Client: The target is a DUF7716 domain-containing protein from Gammaproteobacteria.

Target sequence: MRLESNLENVMSEIDSFEWNLYAYIYPDNSICMSSLILIIDDAEEERGDDDEPIYPVAKGYKSFLSVADLQSIKSNLLEQKPDYSQNELLSAVMHYYENDAFILINS

Starting minibinder: MEPPRLLEEYPESPDTRVYRIELPSGRTATLIVRDPDRLVDERGRPFRSASDLVYYLYLRLRR

Predicted starting complex, target first:
């Protein structure tokens, strides 16, 4: 089973998801809060010869981040700035995606 | 917890059905399920309705 949503909705509910799920993202434009997200259970997906899940790739999604990563990003941002904005959340997600490290906020 | 509400269901392909749902928060999402007619609950019983299937599947996504 797979859940299709957007980044804003996923992040608002991220703490309620199982940590072992994985997020794929549709590379339509620059990644933003309206970007399409496909949540999958890797164990349930058939994989091709390149060890990528067939269904997400066939639908044009690319690998993004695990749910565990997204949960950790949100938790880390909350520790730094409990009143973070949606733009700060997006920046934290993108920083982690690009750098494999949590964002640092000097506010 | 409150179950999601089934808004719409339709086939994507012969073996895949799509379920648009409303979450308890009021937000919408989409479940994409392969071979839903073959799915059974934890006791090996088939689901009696699409709403029961959707509720069960959504709970499997949550901790």
């Amino acid at each position: 089973m797979r859940l299709e949503s957007n980044l804003e909705n996923v992040m608002s509910e991220i703490d309620s998801f199982e940590w072992n799920l994985y997020a794929y993202i549709y590379p339509d434009n620059s990644i933003c809060m309206s970007s399409l997200i496909l949540i999958i259970d890797d164990a349930e997906e058939e994989r091709g010869d390149d060890d990528e899940p067939i269904y997400p790739v066939a639908k044009g999604y690319k690998s993004f981040l695990s749910v565990a990563d997204l949960q950790s990003i949100k938790s880390n941002l909350l520790e730094q700035k409990p009143d973070y904005s949606q733009n700060e959340l997006l920046s934290a997600v993108m920083h982690y995606y690009e750098n494999d490290a949590f964002i640092l906020i000097n506010s | 917890m409150e179950p999601p509400r089934l808004l719409e269901e339709y086939p994507e392909s012969p073996d895949t059905r799509v379920y648009r749902i409303e979450l308890p928060s009021g937000r919408t999402a989409t479940l994409i399920v392969r071979d839903p007619d073959r799915l059974v609950d934890e006791r090996g019983r088939p689901f009696r309705s699409a709403s029961d299937l959707v509720y069960y599947l959504y709970l499997r996504l949550r901790r």

Consultant: All structures and binding effects here are computed predictions that only experiments could confirm.

Client: What happens on mutating binder arginine 62 to histidine?

Consultant: Predicted affinity falls sharply. Arg62 sits in a loop at the binder's C-terminal end, resting against target Ser16. With histidine, the model cannot place the binder reliably, so there are no new contacts to explain the loss. The starting design remains the incumbent, the best so far.

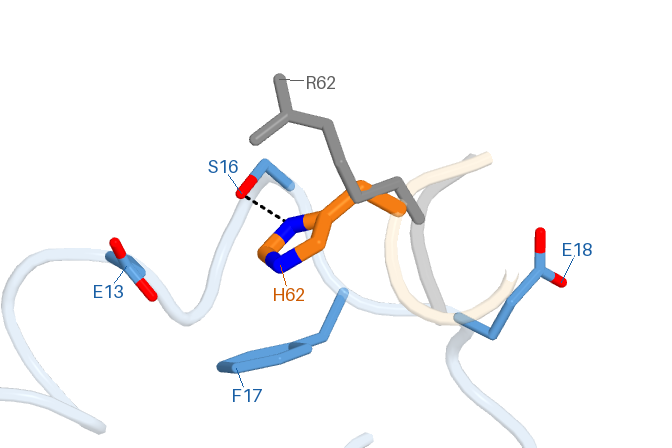
Binder arginine 62 (old side chain, gray) to histidine (new, orange), with target Glu13, Ser16, Phe17 and Glu18 in blue. Only one of the repeated predictions is pictured each time, with dashes for its possible hydrogen bonds; the text follows the consensus of the predictions, so the two can differ.

Client: What about valine 33 to tryptophan, in the binder's third strand?

Consultant: This mutant badly underperforms the incumbent in silico. Val33 only grazes target Met1, yet tryptophan leaves the binding arrangement uncertain. There may be too little room for so large a ring, though the contacts alone do not show that.

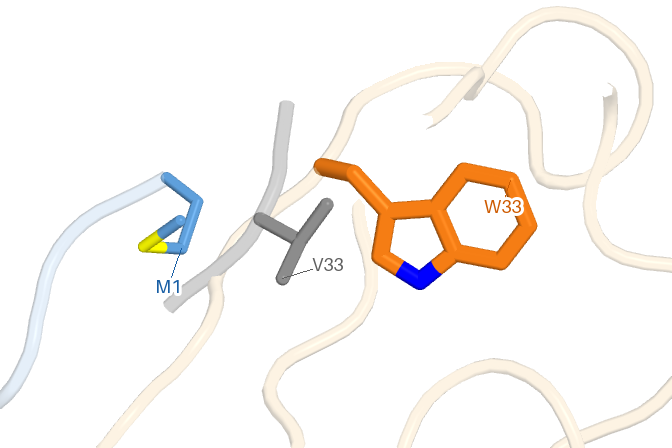
Binder valine 33 to tryptophan, overlaid on the incumbent's pose, with target Met1.

Client: And its neighbor, arginine 34 to aspartate?

Consultant: Predicted affinity rises greatly, and this mutant becomes the incumbent. Arg34 lies against target Glu46 and forms a salt bridge with it, whereas Asp34 pairs with target Arg2. Binder Arg60 also gains contact with target Met1. Either charge can find a partner here, but the short acid reaching Arg2 appears to be the better fit. Asp34 is carried forward.

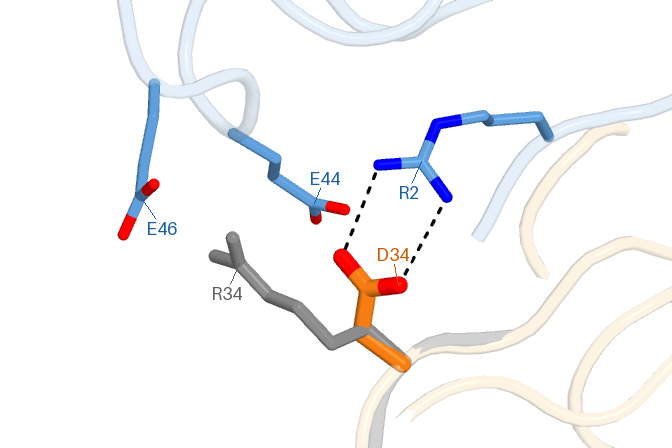
Binder arginine 34 to aspartate, with target Arg2, Glu44 and Glu46.

Client: On that background, how does binder isoleucine 32 to arginine fare?

Consultant: It is far less likely to bind, by the model. Ile32, in the third strand, makes a backbone hydrogen bond with target Arg2 and leans on target Tyr55. The mutant has no dependable placement. Plausibly, arginine sacrifices a nonpolar fit against the tyrosine ring while bringing positive charge close to Arg2.

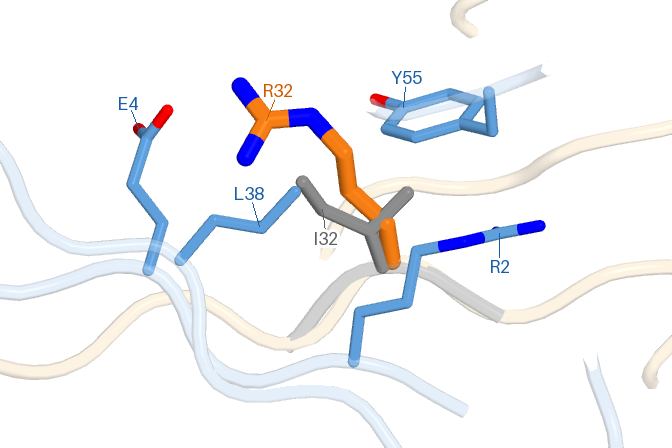
Binder isoleucine 32 to arginine, overlaid on the incumbent's pose, with target Arg2, Glu4, Leu38 and Tyr55.

Client: What does changing binder aspartate 34 to tryptophan do?

Consultant: It is predicted to impair binding severely, so Asp34 stays. The salt bridge to target Arg2 disappears, and tryptophan finds no lasting partner. Farther away, binder Leu61 loses touch with target Leu21. Taken with the arginine result, this suggests that the position rewards a small, negatively charged side chain.

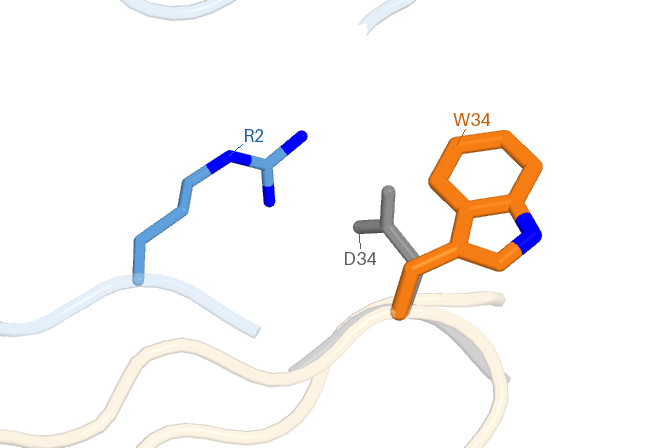
Binder aspartate 34 to tryptophan, with target Arg2.

Client: How about leucine 31 to glutamine, on the same binder strand?

Consultant: That mutant is far inferior by the score. Leu31 makes a hydrophobic contact with target Leu3, and with glutamine no convincing complex emerges. The two side chains are similar in size, so the likely trouble is a polar amide placed against a nonpolar surface.

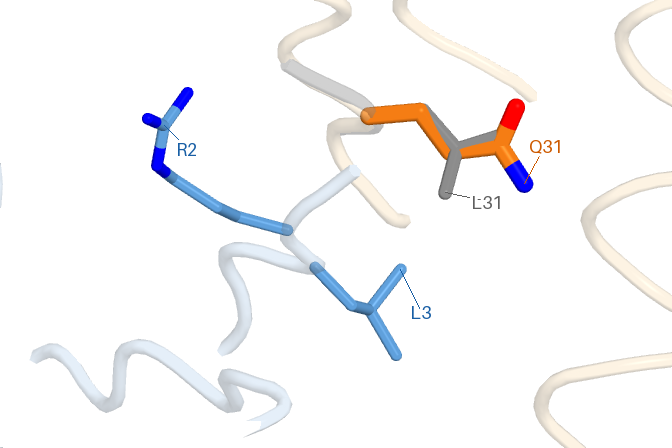
Binder leucine 31 to glutamine, overlaid on the incumbent's pose, with target Arg2 and Leu3.

Client: In the binder's helix, what comes of leucine 61 to arginine?

Consultant: Predicted affinity falls steeply. Leu61 nestles among target Met1, Leu3 and Leu21 and shares a backbone hydrogen bond with Glu18. Arginine keeps all of these except Leu3 and adds a hydrogen bond to the Met1 backbone, while binder Leu31 also reaches Met1. However, binder Arg60 loses both its Met1 contact and its salt bridge to target Glu44. A charge in this hydrophobic patch seems to cost more than the new contacts repay.

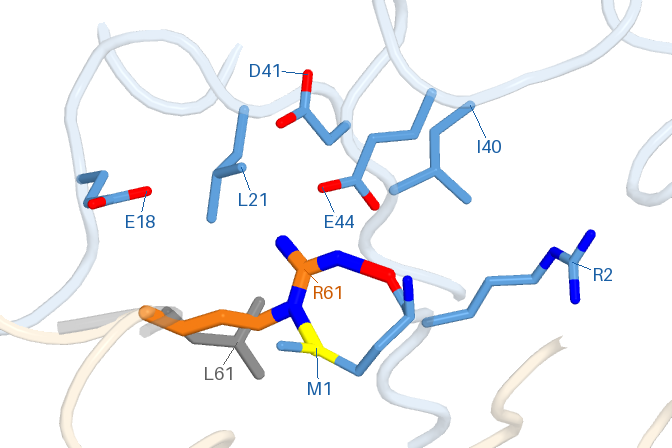
Binder leucine 61 to arginine, with target residues including Met1, Glu18, Leu21 and Glu44.

Client: And glutamate 12 to leucine, in the binder's first strand?

Consultant: In silico, it underperforms by a wide margin. Glu12 lies against target Tyr55, hydrogen-bonds to it and forms a salt bridge with target Lys59. Leucine still touches the tyrosine but can make neither polar interaction, which probably accounts for the loss.

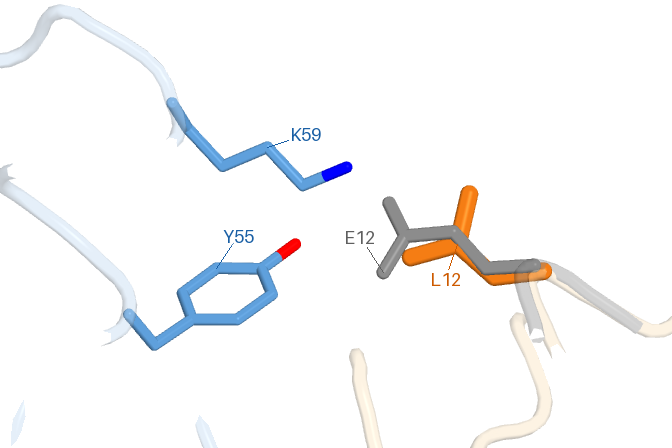
Binder glutamate 12 to leucine, with target Tyr55 and Lys59.

Client: What if the mutation is glutamate 12 to arginine?

Consultant: By the model, binding becomes much less likely. Arginine hydrogen-bonds to target Tyr55 but no longer fits closely against it, and the Lys59 salt bridge is gone. Binder Ile32 gains contact with target Glu4, while binder Tyr58 loses its hydrogen bond to target Glu13. Bonding to Tyr55 is apparently insufficient, and the reversed charge may repel Lys59.

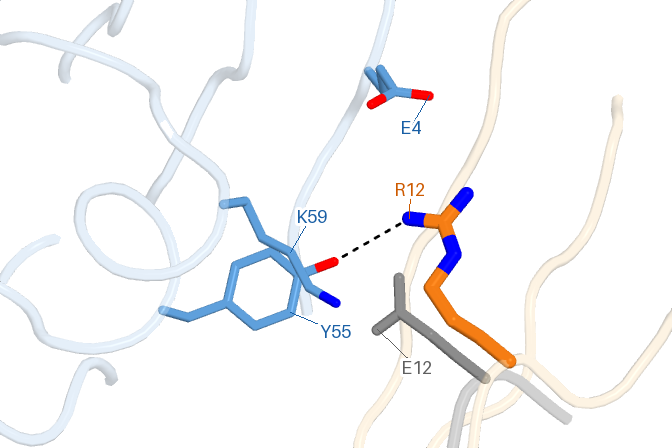
Binder glutamate 12 to arginine, with target Glu4, Tyr55 and Lys59.

Client: How does binder leucine 31 to glutamate compare with the incumbent?

Consultant: The mutation is predicted to impair binding greatly. Where leucine meets target Leu3, glutamate leaves the model unsure how the proteins fit together. This echoes glutamine: charged or neutral, a polar group seems poorly suited to that hydrophobic contact.

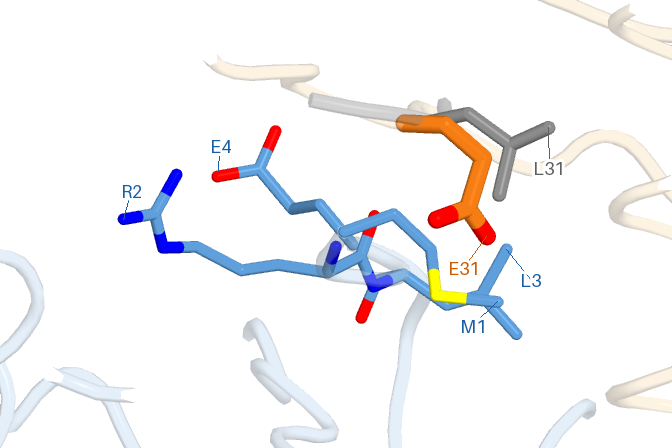
Binder leucine 31 to glutamate, overlaid on the incumbent's pose, with target Met1, Arg2, Leu3 and Glu4.

Client: What about leucine 57 to lysine, in the binder's helix?

Consultant: By the score, it is markedly inferior. Both side chains contact target Met1, but with lysine, binder Arg60 loses its own Met1 contact and its salt bridge to target Glu44. Positions 57 and 60 are about a helical turn apart, so the added positive charge may push Arg60 out of place.

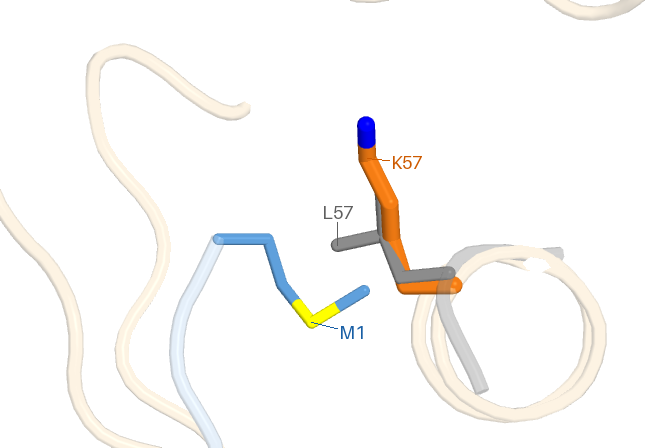
Binder leucine 57 to lysine, with target Met1.

Client: And threonine 28 to tyrosine, in the binder's third strand?

Consultant: Predicted affinity is essentially unchanged, and the incumbent keeps threonine. Either residue merely brushes target Ser5 and Asn9. The position appears peripheral enough to accommodate a large ring without gaining anything from it.

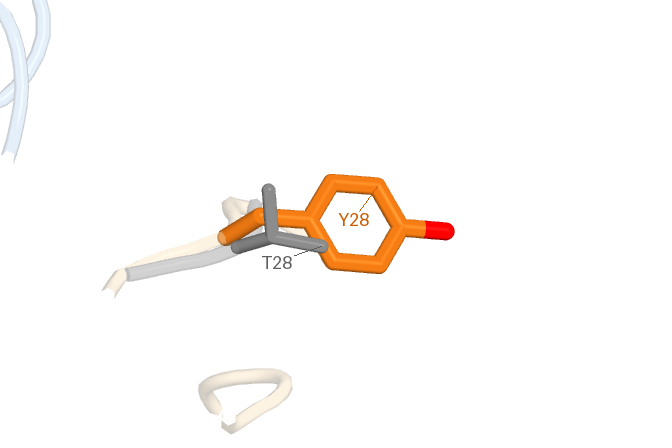
Binder threonine 28 to tyrosine, with no target residue near enough to be drawn.

Client: What is the effect of binder glutamate 12 to tryptophan?

Consultant: There is a large fall in predicted affinity. Tryptophan rests against target Lys59 but forfeits the salt bridge and the interactions with Tyr55. Binder Tyr58 also loses its hydrogen bond to target Glu13. Aliphatic, basic and aromatic replacements all fare poorly, suggesting that glutamate's value lies in engaging Tyr55 and Lys59 together.

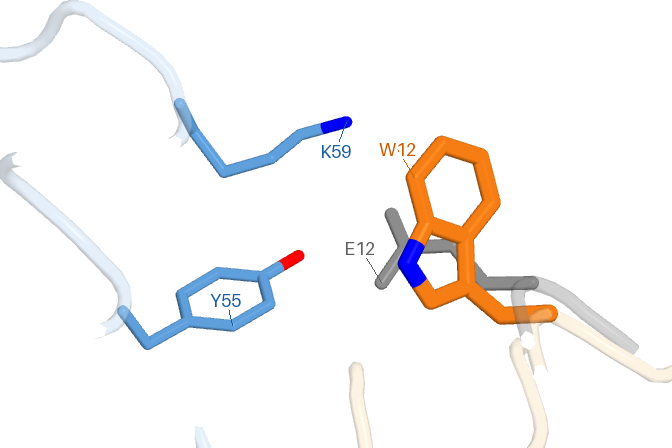
Binder glutamate 12 to tryptophan, with target Tyr55 and Lys59.

Client: In the binder's second strand, how does leucine 23 to alanine do?

Consultant: It performs about level with the incumbent in silico and is not kept. Leucine and alanine alike make only glancing contact with target Glu13. Elsewhere, binder Arg62 gains contact with target Phe17, while binder Tyr58 loses its hydrogen bond to Glu13. Leucine's extra bulk seems to matter little in this background.

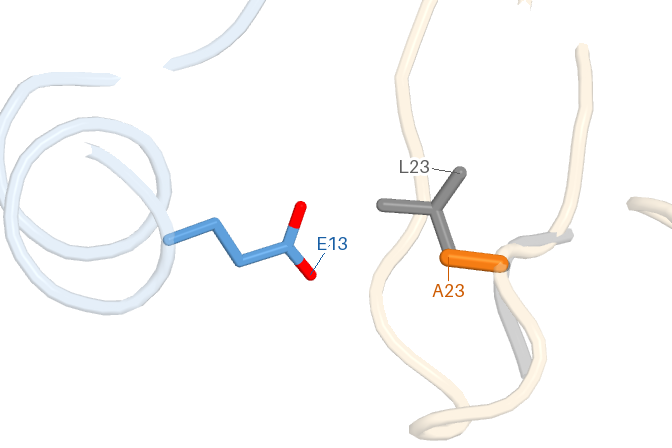
Binder leucine 23 to alanine, with target Glu13.

Client: What happens with binder leucine 57 to isoleucine?

Consultant: The mutant is about equally likely to bind, by the model, so Leu57 stays. Isoleucine preserves the contact with target Met1, although binder Leu61 slips away from target Leu3. Unlike lysine, it leaves the interactions of binder Arg60 intact, so nonpolar character may matter more here than exact shape.

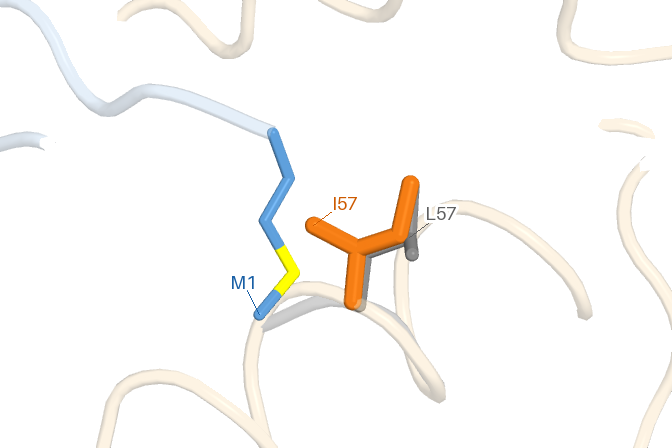
Binder leucine 57 to isoleucine, with target Met1.

Client: And arginine 62 to phenylalanine, in the binder's terminal loop?

Consultant: This is predicted to improve binding, and the mutant becomes the incumbent. In the Asp34 background, Arg62 forms a salt bridge with target Glu13 and both touches and hydrogen-bonds to Ser16. Phenylalanine gives up those polar bonds and settles against target Leu3, Ser16 and Phe17. Binder Arg27 now pairs with Glu13 and contacts target Ser12, and binder Leu23 closes on Glu13, though binder Tyr58 loses its hydrogen bond there. The gain plausibly comes from covering hydrophobic surface while Glu13 finds another partner. Histidine's poor showing in the starting design suggests that a smaller, more polar ring cannot do the same.

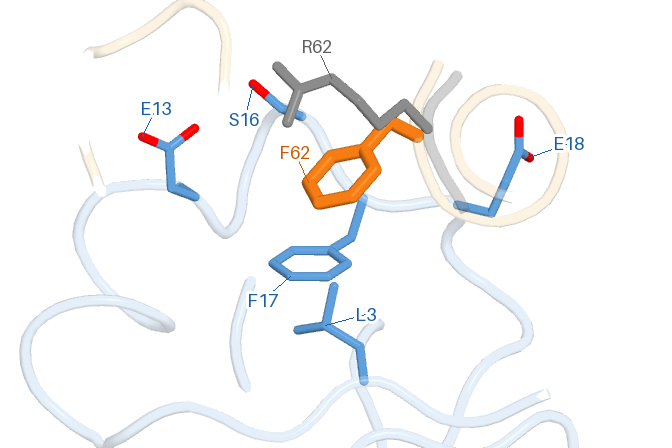
Binder arginine 62 to phenylalanine, with target Leu3, Glu13, Ser16, Phe17 and Glu18.

Client: With Phe62 in place, what about binder arginine 63 to asparagine?

Consultant: The two are comparable by the score, and the incumbent retains arginine. Asparagine keeps this terminal residue's backbone hydrogen bond with target Ser16 and its hydrogen bond to the Phe17 backbone. It loses a bond to the backbone of target Asp15 and the snug contact with Phe17, which therefore look dispensable.

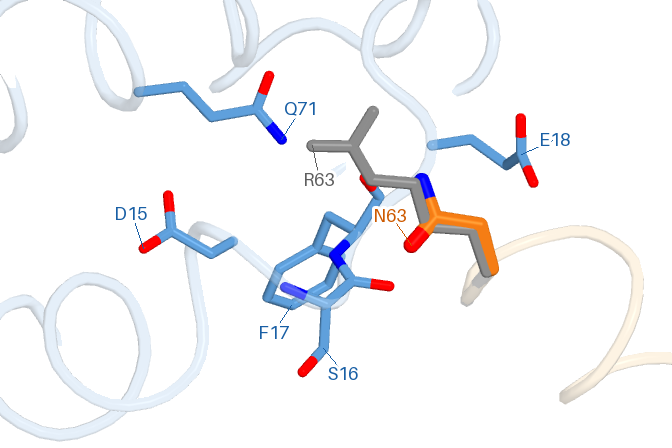
Binder arginine 63 to asparagine, with target Asp15, Ser16, Phe17, Glu18 and Gln71.

Client: Which design is best overall?

Consultant: The one combining arginine 34 to aspartate with arginine 62 to phenylalanine. It far outperforms the starting design in silico, and its interface is predicted with confidence.

Final sequence: MEPPRLLEEYPESPDTRVYRIELPSGRTATLIVDDPDRLVDERGRPFRSASDLVYYLYLRLFR

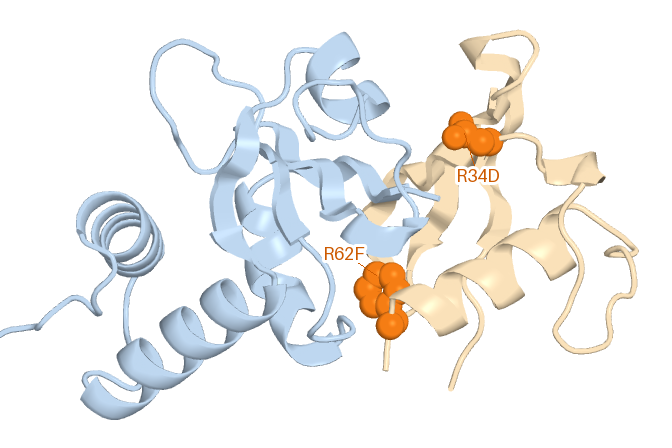
The whole final complex, with the target in pale blue, the binder in pale orange and the changed side chains, Asp34 and Phe62, as orange spheres.

Client: What does this target want from a binder?

Consultant: The predictions favor a strand running along the target's N-terminal segment, with binder Thr30 and Ile32 making backbone hydrogen bonds to target Glu4 and Arg2. They also favor nonpolar side chains at binder positions 31, 57, 61 and 62, which together cover target Met1, Leu3, Phe17 and Leu21. Leucine suits 31 and 61, leucine or isoleucine serves at 57, and phenylalanine is the best of those tried at 62. Binder Ile32 adds a nonpolar contact with target Tyr55.

Around that core, the model prefers matched charges: binder Glu12 with target Lys59, and binder Asp34 with target Arg2. Binder Arg60 and Arg27 pair with target Glu44 and Glu13, respectively, although neither arginine is tested directly. Binder positions 23, 28 and 63 each tolerate the one replacement tried.

The changes to avoid, by these predictions, are polar or charged residues at binder position 31, positive charge at 32, 57 or 61, tryptophan at 33, histidine at 62, and loss of the acid at 12 or 34.